# Fitting an antibody to a lysine-rich face of YerC/YecD

How does a binder grip a surface crowded with positive charge? This site on the bacterial TrpR-family protein YerC/YecD is rich in lysine and arginine, whose charged tips need polar partners while their long stems suit nonpolar neighbours. Between them lie hydrophobic patches and exposed loop backbone.

Target sequence: MKTQFLSNNKETKELRHAVLLLKNADEAARFFRDLLTPEEIREFGRRWSAAQLIDKGVSYRTVARQTGLSTATITRVARWLKKGMGGYALVLKRLKR

Starting antibody Fv: VH: QVQLQESGPGLVAPSQSLSITCTVSGFSLADYGVNWVRQPPGKGLEWLGMIYFDGETDYNSALKSRLSISKDNSKSQVFLKMNSLHTDDTARYYCARLRATHLEYWGQGTTLTVSS VL: DIVLTQSPASLSASVGETVTITCRASGNIGYLLAWYQQKQGKSPQLLVYYADNLADGVPSRFSGSGSGTQYSLKINSLQPDDFGSYYCQHSYGDSFTFGGGTKLEIK

Here is the predicted structure of the unmutated complex.
Amino acid sequence: MKTQFLSNNKETKELRHAVLLLKNADEAARFFRDLLTPEEIREFGRRWSAAQLIDKGVSYRTVARQTGLSTATITRVARWLKKGMGGYALVLKRLKR
Amino acid sequence: QVQLQESGPGLVAPSQSLSITCTVSGFSLADYGVNWVRQPPGKGLEWLGMIYFDGETDYNSALKSRLSISKDNSKSQVFLKMNSLHTDDTARYYCARLRATHLEYWGQGTTLTVSS
Amino acid sequence: DIVLTQSPASLSASVGETVTITCRASGNIGYLLAWYQQKQGKSPQLLVYYADNLADGVPSRFSGSGSGTQYSLKINSLQPDDFGSYYCQHSYGDSFTFGGGTKLEIK
């Protein structure tokens, strides 16, 4: 069972700040490539894609087919979109303008 | 196209168990999850829980010990079961389909009265 | 858990008027706020999601606004068909929580 609160230790605060310093897609690509493994980047990209598709009302089996994620991972994305910390919903709202 | 319709016993005695069925059409339960919400007479809405497309469930923590949600994909049916009924469980019961964070499609609701 | 407090609890207004209903959250819910309309004897219907996005088919005279802990639903040029109850809802954290409702009666 995940808690509702973010970790506030020094390392995680500094990471959040580093993300806020990225000014464009190229800078984000370079930073995430250095920070994460290729497998992690692909997985996170697929999860974000799944959140967007779920927000559009796409069926979960279609989300699985389009993203290649397992049903367990899609349910996790859906659960966190619905009742997580609001991070997915915040960004989804900003994409809609 | 998307439709949800609840059916249940109407009247049940206290301490008994409830079973309400949500029958869906226009979509598959293998593709989407379903939520349960109730509304006591003259009062507001209370979320009860949901079942995800893959069969995982989440429940309102205040009611979790008495609730069970299950489904049969081949029959297009979702089942709400509630034990140890009290008169405070008298309400209109709805099923609804979630989109992201909000309930987009609702059934018409079915009334349950818990009375001797 | 984050509690939603709606005000007013009831409201009377004339056709053609503009009304505003408010929803206050006991903590920051990050735009995770929806509005539902429930006409007497009917099931709820989604009006607004993500605080200010109109659901499909909802007339543009409805609008949502707000952020953080303060949210509003505005109905411009009130029509006879708009009477009923209005509920706010958040899904922040580990639950769906509804406000207590606002009953709108047309004079």

Every structure and binding verdict here is a prediction from a modelled interface, not a measurement. H: and L: mark the antibody's heavy and light chains, each numbered sequentially, and unprefixed residues belong to the target. Each mutant is built on the incumbent, the best design so far, and its changes carry forward only if it takes over that role.

## The light chain and its heavy-chain neighbours

Problem: Framework residue L:Y49 grazes K96, and L:D94 in CDR-L3 forms a salt bridge with K83. Sort L:Y49->F + L:D94->I by predicted binding: stronger, weaker or no change.

Solution: Weaker, by prediction. L:F49 still grazes K96, but L:I94 only brushes K83, and H:F53 loses touch with T75. Removing an acid from beside a lysine is a plausible cost, though neither change is tested alone.

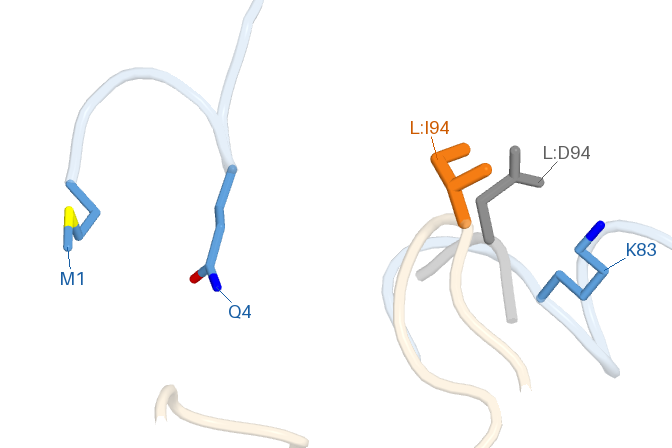
L:D94->I near M1, Q4 and K83, with the old side chain gray, the new one orange and target residues blue. These views use one predicted model apiece and draw its polar contacts as dashes; the discussion ignores those that don't recur across predictions.

Problem: H:D31 in CDR-H1 touches S59, pairs with R61 and shares a backbone hydrogen bond with Y60. L:Y50 in CDR-L2 lies against D55, A89, K93 and K96, hydrogen-bonding to D55 and, through backbone, to K93. Tag the forecast for H:D31->N + L:Y50->L: better, worse or tie.

Solution: Far worse predicted binding. The model cannot place the antibody reliably. Asparagine lacks the charge and leucine lacks the ring and hydroxyl, so either loss could contribute.

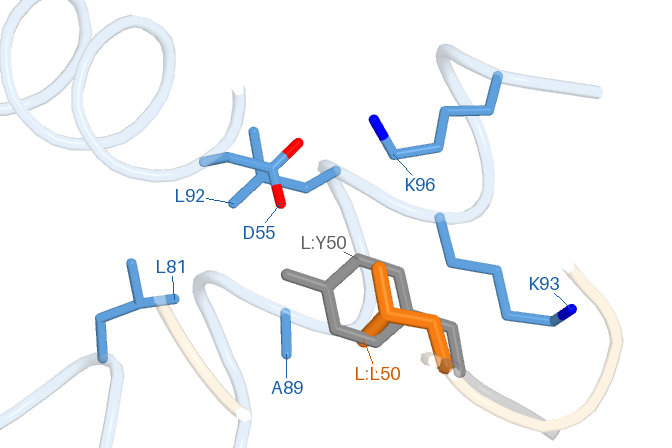
L:Y50->L overlaid on the incumbent's pose, near D55, A89, K93 and K96.

Problem: H:L98 in CDR-H3 rests against K82, while L:Y50 spans D55, A89, K93 and K96. Is H:L98->V + L:Y50->P a predicted upgrade?

Solution: No, it is a large predicted downgrade, with no trustworthy binding arrangement. Valine shortens the reach toward K82, and proline removes the aromatic ring and constrains the loop. Losing the tyrosine is the suspect shared with the previous mutant.

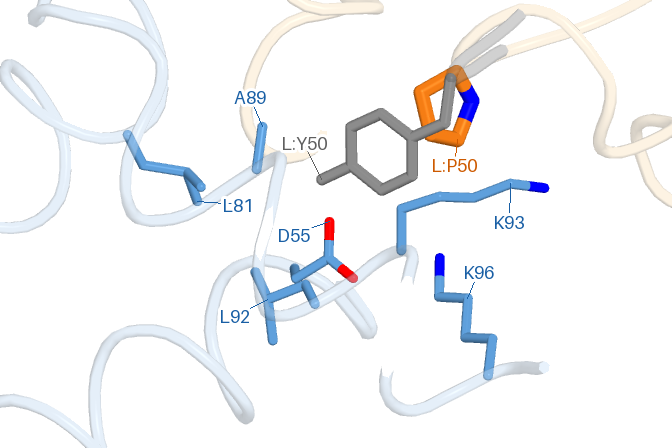
L:Y50->P near D55, A89, K93 and K96.

## The loops around target residues 55 to 61

Problem: H:Y32 in CDR-H1 contacts V58 and S59 and hydrogen-bonds to the backbone of G57 and S59. L:L32 in CDR-L1 meets G86 and A89. Does modelled binding get worse or better with H:Y32->F + L:L32->V?

Solution: Better, most likely, and this mutant becomes the incumbent. H:F32 lies along G57, V58 and S59 without the hydrogen bonds, while L:V32 only skims G86 and A89. The contacts do not explain the gain, though they suggest the ring can serve without its hydroxyl.

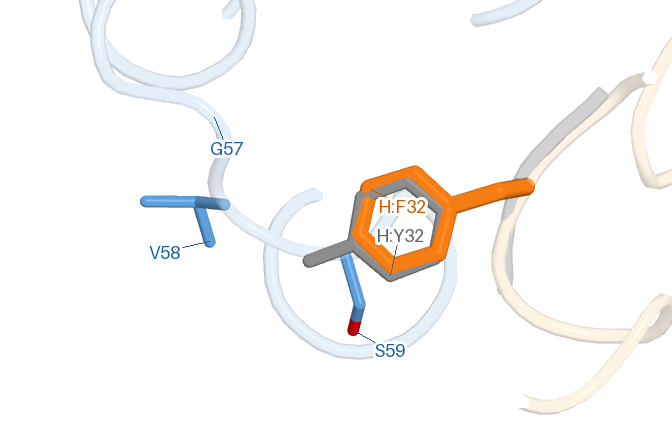
H:Y32->F beside G57, V58 and S59.

Problem: H:R99 in CDR-H3 hydrogen-bonds to the D55 backbone and leans on K56 and G57. L:G93 in CDR-L3 makes backbone hydrogen bonds with K83 and G84. Does H:R99->S + L:G93->D belong under stronger, weaker or unchanged predicted binding?

Solution: Much weaker in the prediction, and no dependable complex emerges. Serine is probably too short to replace arginine's reach to the backbone, although the new aspartate may share the blame.

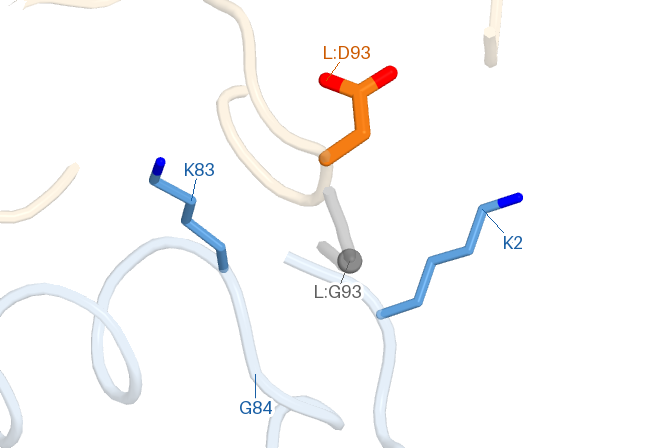
L:G93->D near K2, K83 and G84.

Problem: H:A30 in CDR-H1 touches R61, and H:F53 in CDR-H2 sits against Y60, T71 and I74. Which tag fits the prediction for H:A30->W + H:F53->W: better, worse or tie?

Solution: Better predicted binding, so both tryptophans join the incumbent. H:W30 lies against R61. H:W53 keeps the old contacts, reaches R61 and hydrogen-bonds to T75. Broad indole rings suit an arginine neighbour and offer an NH donor that phenylalanine lacks. That may explain the gain, but the credit belongs to the pair.

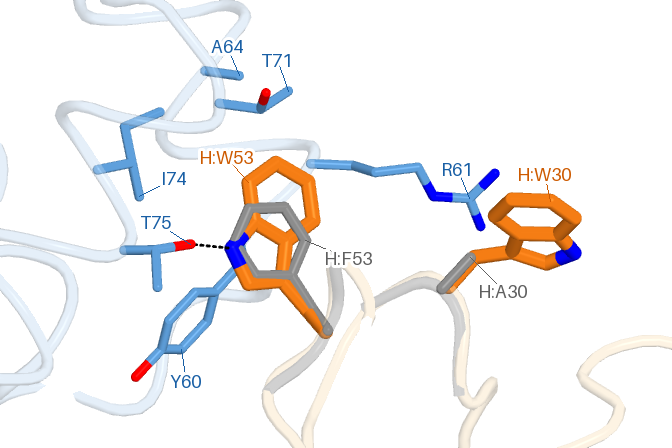
H:A30->W + H:F53->W among Y60, R61, A64, T71, I74 and T75.

## CDR-L3 and other contacts across the site

Problem: L:S95 in CDR-L3 makes only glancing contact with K83. Is L:S95->Q expected to bind more tightly than the incumbent?

Solution: No, it is a predicted downgrade. Glutamine touches K83 just as lightly, so the contacts leave the decline unexplained.

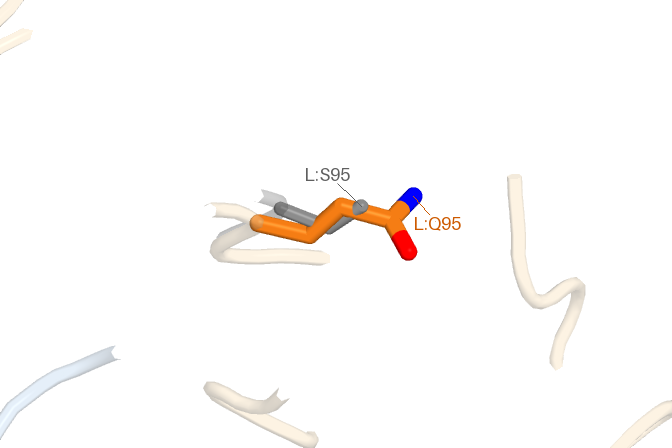
L:S95->Q, with no target residue close enough to be drawn.

Problem: L:G93 holds K83 and G84 through backbone hydrogen bonds. Can you tell whether predicted binding worsens or improves with L:G93->Q?

Solution: Most likely neither, and the incumbent stays. Glutamine keeps both bonds, touches T3 and M85, and hydrogen-bonds to the T3 backbone. Elsewhere, H:W47 meets K82 and L:D1 pairs with K2. Glycine is evidently not required here, and the added contacts, many with the target's possibly mobile N-terminus, seem to be worth little.

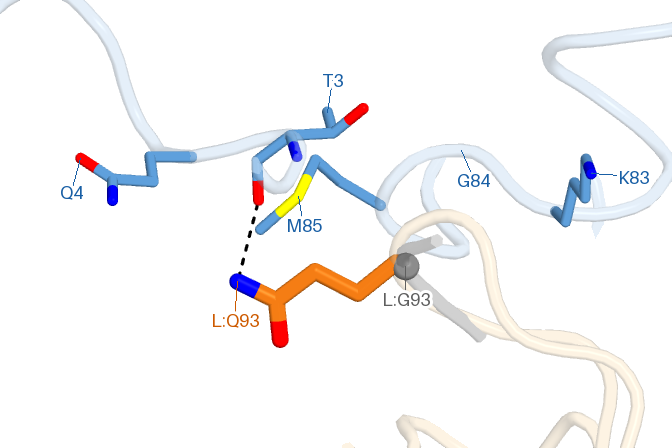
L:G93->Q near T3, K83, G84 and M85.

Problem: H:D58 in CDR-H2 forms salt bridges with R79, K82 and K83. L:D94 now only brushes M1, K2, T3 and K83. Sort H:D58->E + L:D94->E by expected binding: stronger, weaker or no change.

Solution: No real change is predicted, so neither is kept. H:E58 retains all three partners, and L:E94 pairs with K2 and K83. However, H:E56 loses its bridge to R79 and H:Y52 leaves A78. The longer acids appear to trade one interaction for another.

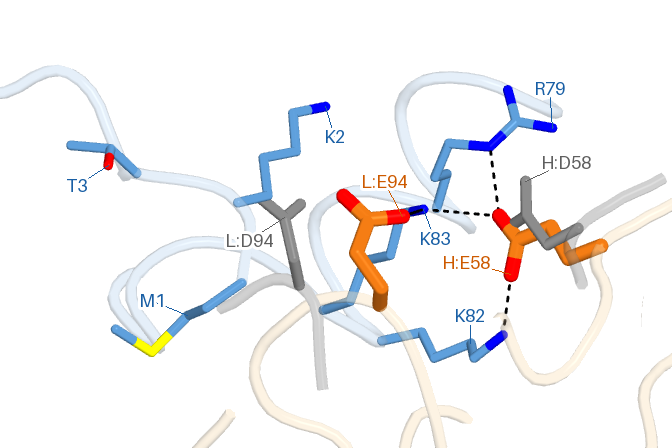
H:D58->E + L:D94->E near K2, R79, K82 and K83.

Problem: H:R99 reaches the D55 backbone alongside K56 and G57, whereas L:G30 in CDR-L1 has no lasting target contact. Tag the computed binding of H:R99->L + L:G30->D as better, worse or tie.

Solution: Far worse, with no settled pose in the model. Leucine offers bulk but no side-chain hydrogen bond. Both replacements of H:R99 fare badly, which implicates the arginine, although each comes with a second change.

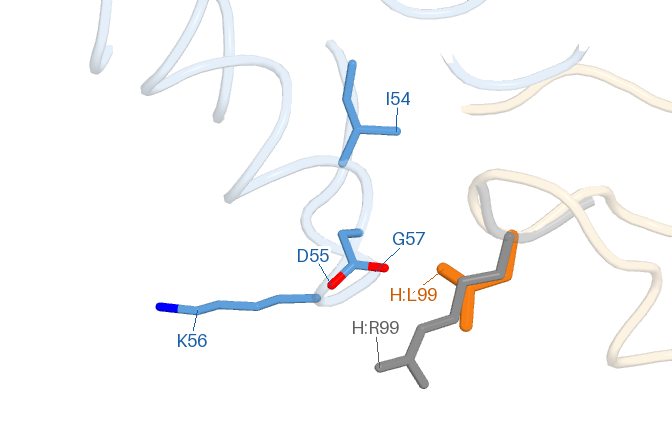
H:R99->L overlaid on the incumbent's pose, near I54, D55, K56 and G57.

## The acids of CDR-H1 and CDR-H2

Problem: H:D31 touches S59, bonds to the Y60 backbone and forms a salt bridge with R61. Does H:D31->E upgrade predicted binding?

Solution: No, the model rates it a downgrade. Glutamate keeps the S59 and Y60 interactions and touches R61, but the salt bridge is gone. One extra methylene probably puts the charge in the wrong place.

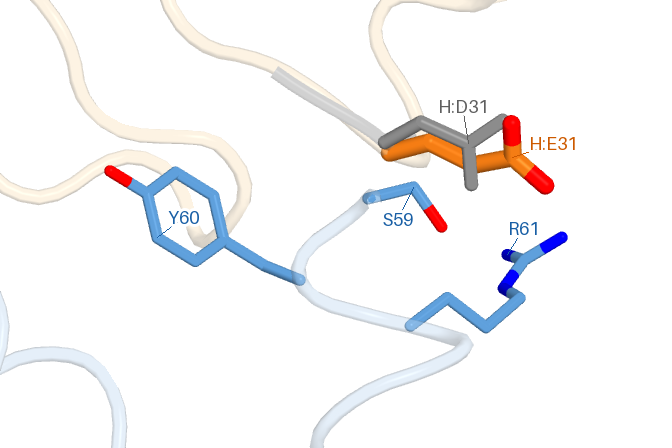
H:D31->E beside S59, Y60 and R61.

Problem: H:D54 in CDR-H2 nestles against T75 and hydrogen-bonds to it. Should modelled binding get worse or better with H:D54->Y?

Solution: Worse, most likely. Tyrosine only grazes T75, while H:Y52 loses T75 and A78 and H:W53 loses R61. New contacts of L:N53 with K93 and L:D94 with K83 do not compensate. The large ring seems to unsettle its neighbours as well as forfeiting the hydrogen bond.

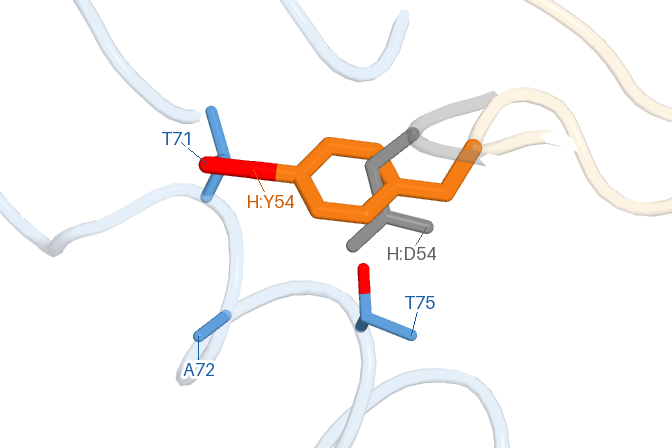
H:D54->Y near T71, A72 and T75.

Problem: H:D31 engages S59, Y60 and R61, and H:T57 in CDR-H2 just reaches R79. Where does the prediction put H:D31->N + H:T57->E: stronger, weaker or no change?

Solution: Weaker predicted binding. H:N31 keeps S59 and Y60 but loses R61, and H:E57 still only skims R79. H:D58 also loses R79 and H:Y52 loses A78, although H:W47 gains K82 and L:D52 pairs with R97. As with glutamate at H:31, the missing R61 bridge is a likely cost. The complex holds together here, suggesting that H:D31->N alone did not cause the earlier collapse.

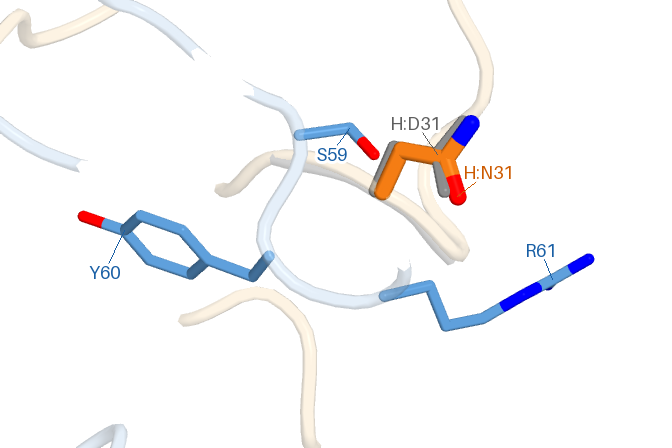
H:D31->N beside S59, Y60 and R61.

## The light chain's aromatic contacts

Problem: L:Y50 hydrogen-bonds to D55 and K93 and lies against A89 and K96, while L:D94 brushes K83 and the N-terminus. Is the predicted tag for L:Y50->D + L:D94->S better, worse or tie?

Solution: Far worse in the model, which finds no convincing pose. Aspartate might seem to suit the lysines, but it gives up the ring and could repel D55. Every mutant lacking L:Y50 loses its pose, pointing to that tyrosine even though none isolates it.

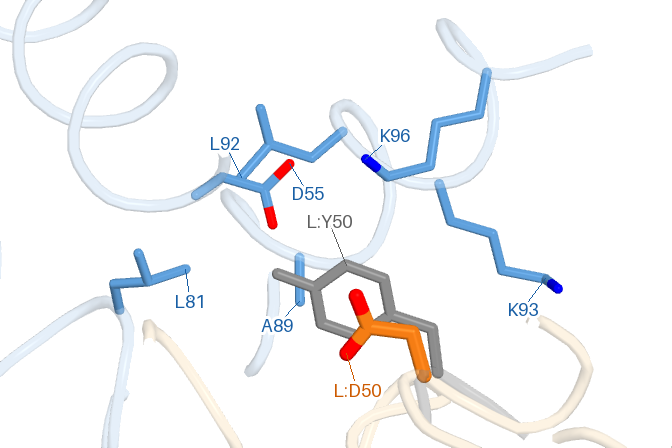
L:Y50->D overlaid on the incumbent's pose, near D55, A89, K93 and K96.

Problem: L:F96 in CDR-L3 lies against K82. Is L:F96->Y a predicted upgrade over the incumbent?

Solution: Yes, it is a predicted upgrade and becomes the incumbent. Tyrosine keeps the K82 contact, H:N35 gains a hydrogen bond to that lysine, and H:W47 closes against it. H:D58 still touches K83 but loses that salt bridge. The hydroxyl shows no target hydrogen bond of its own, so it may help by settling K82 into a more polar pocket.

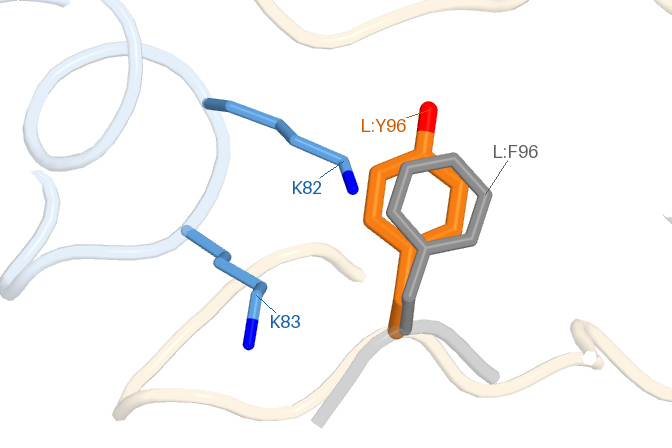
L:F96->Y near K82 and K83.

## The interface as a whole

The best design carries H:A30->W + H:Y32->F + H:F53->W + L:L32->V + L:F96->Y. Its interface is modelled with confidence, and it is predicted to bind far better than the start.

Final antibody Fv: VH: QVQLQESGPGLVAPSQSLSITCTVSGFSLWDFGVNWVRQPPGKGLEWLGMIYWDGETDYNSALKSRLSISKDNSKSQVFLKMNSLHTDDTARYYCARLRATHLEYWGQGTTLTVSS VL: DIVLTQSPASLSASVGETVTITCRASGNIGYVLAWYQQKQGKSPQLLVYYADNLADGVPSRFSGSGSGTQYSLKINSLQPDDFGSYYCQHSYGDSYTFGGGTKLEIK

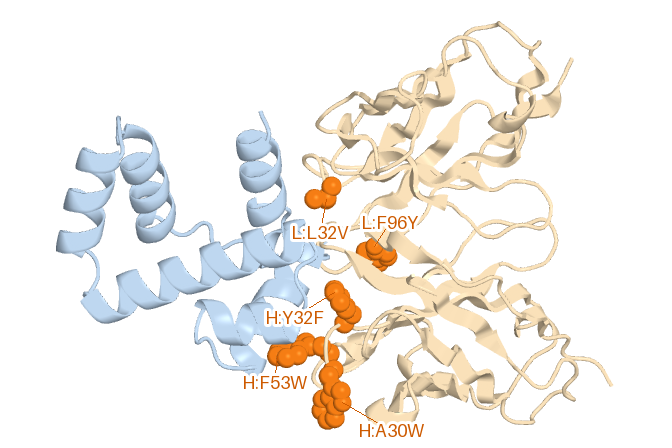
The whole final complex, with the target pale blue, the binder pale orange and side chains that differ from the start as orange spheres.

The predictions favor enclosing K82 with nonpolar and aromatic groups (H:W47, H:M50, H:L98 and L:Y96) while giving it hydrogen-bond partners (H:N35 and L:S91). They favor large rings at H:30 and H:53 around R61 and the neighbouring Y60, T71 and I74 patch, and a ring at H:32 that needs no hydroxyl. Near D55, tyrosine at L:50 and arginine at H:99 appear to be the main anchors, though that evidence comes from paired changes.

For acids, the predictions favor placement over number: aspartate at H:31 for R61 and at H:54 for T75, with acids of either length tolerated together at H:58 and L:94 near R79 and K83. They argue against replacing the D55 anchors, lengthening or neutralizing H:D31, putting a bulky ring at H:54 or glutamine at L:95, and counting on extra contacts with the target's N-terminus.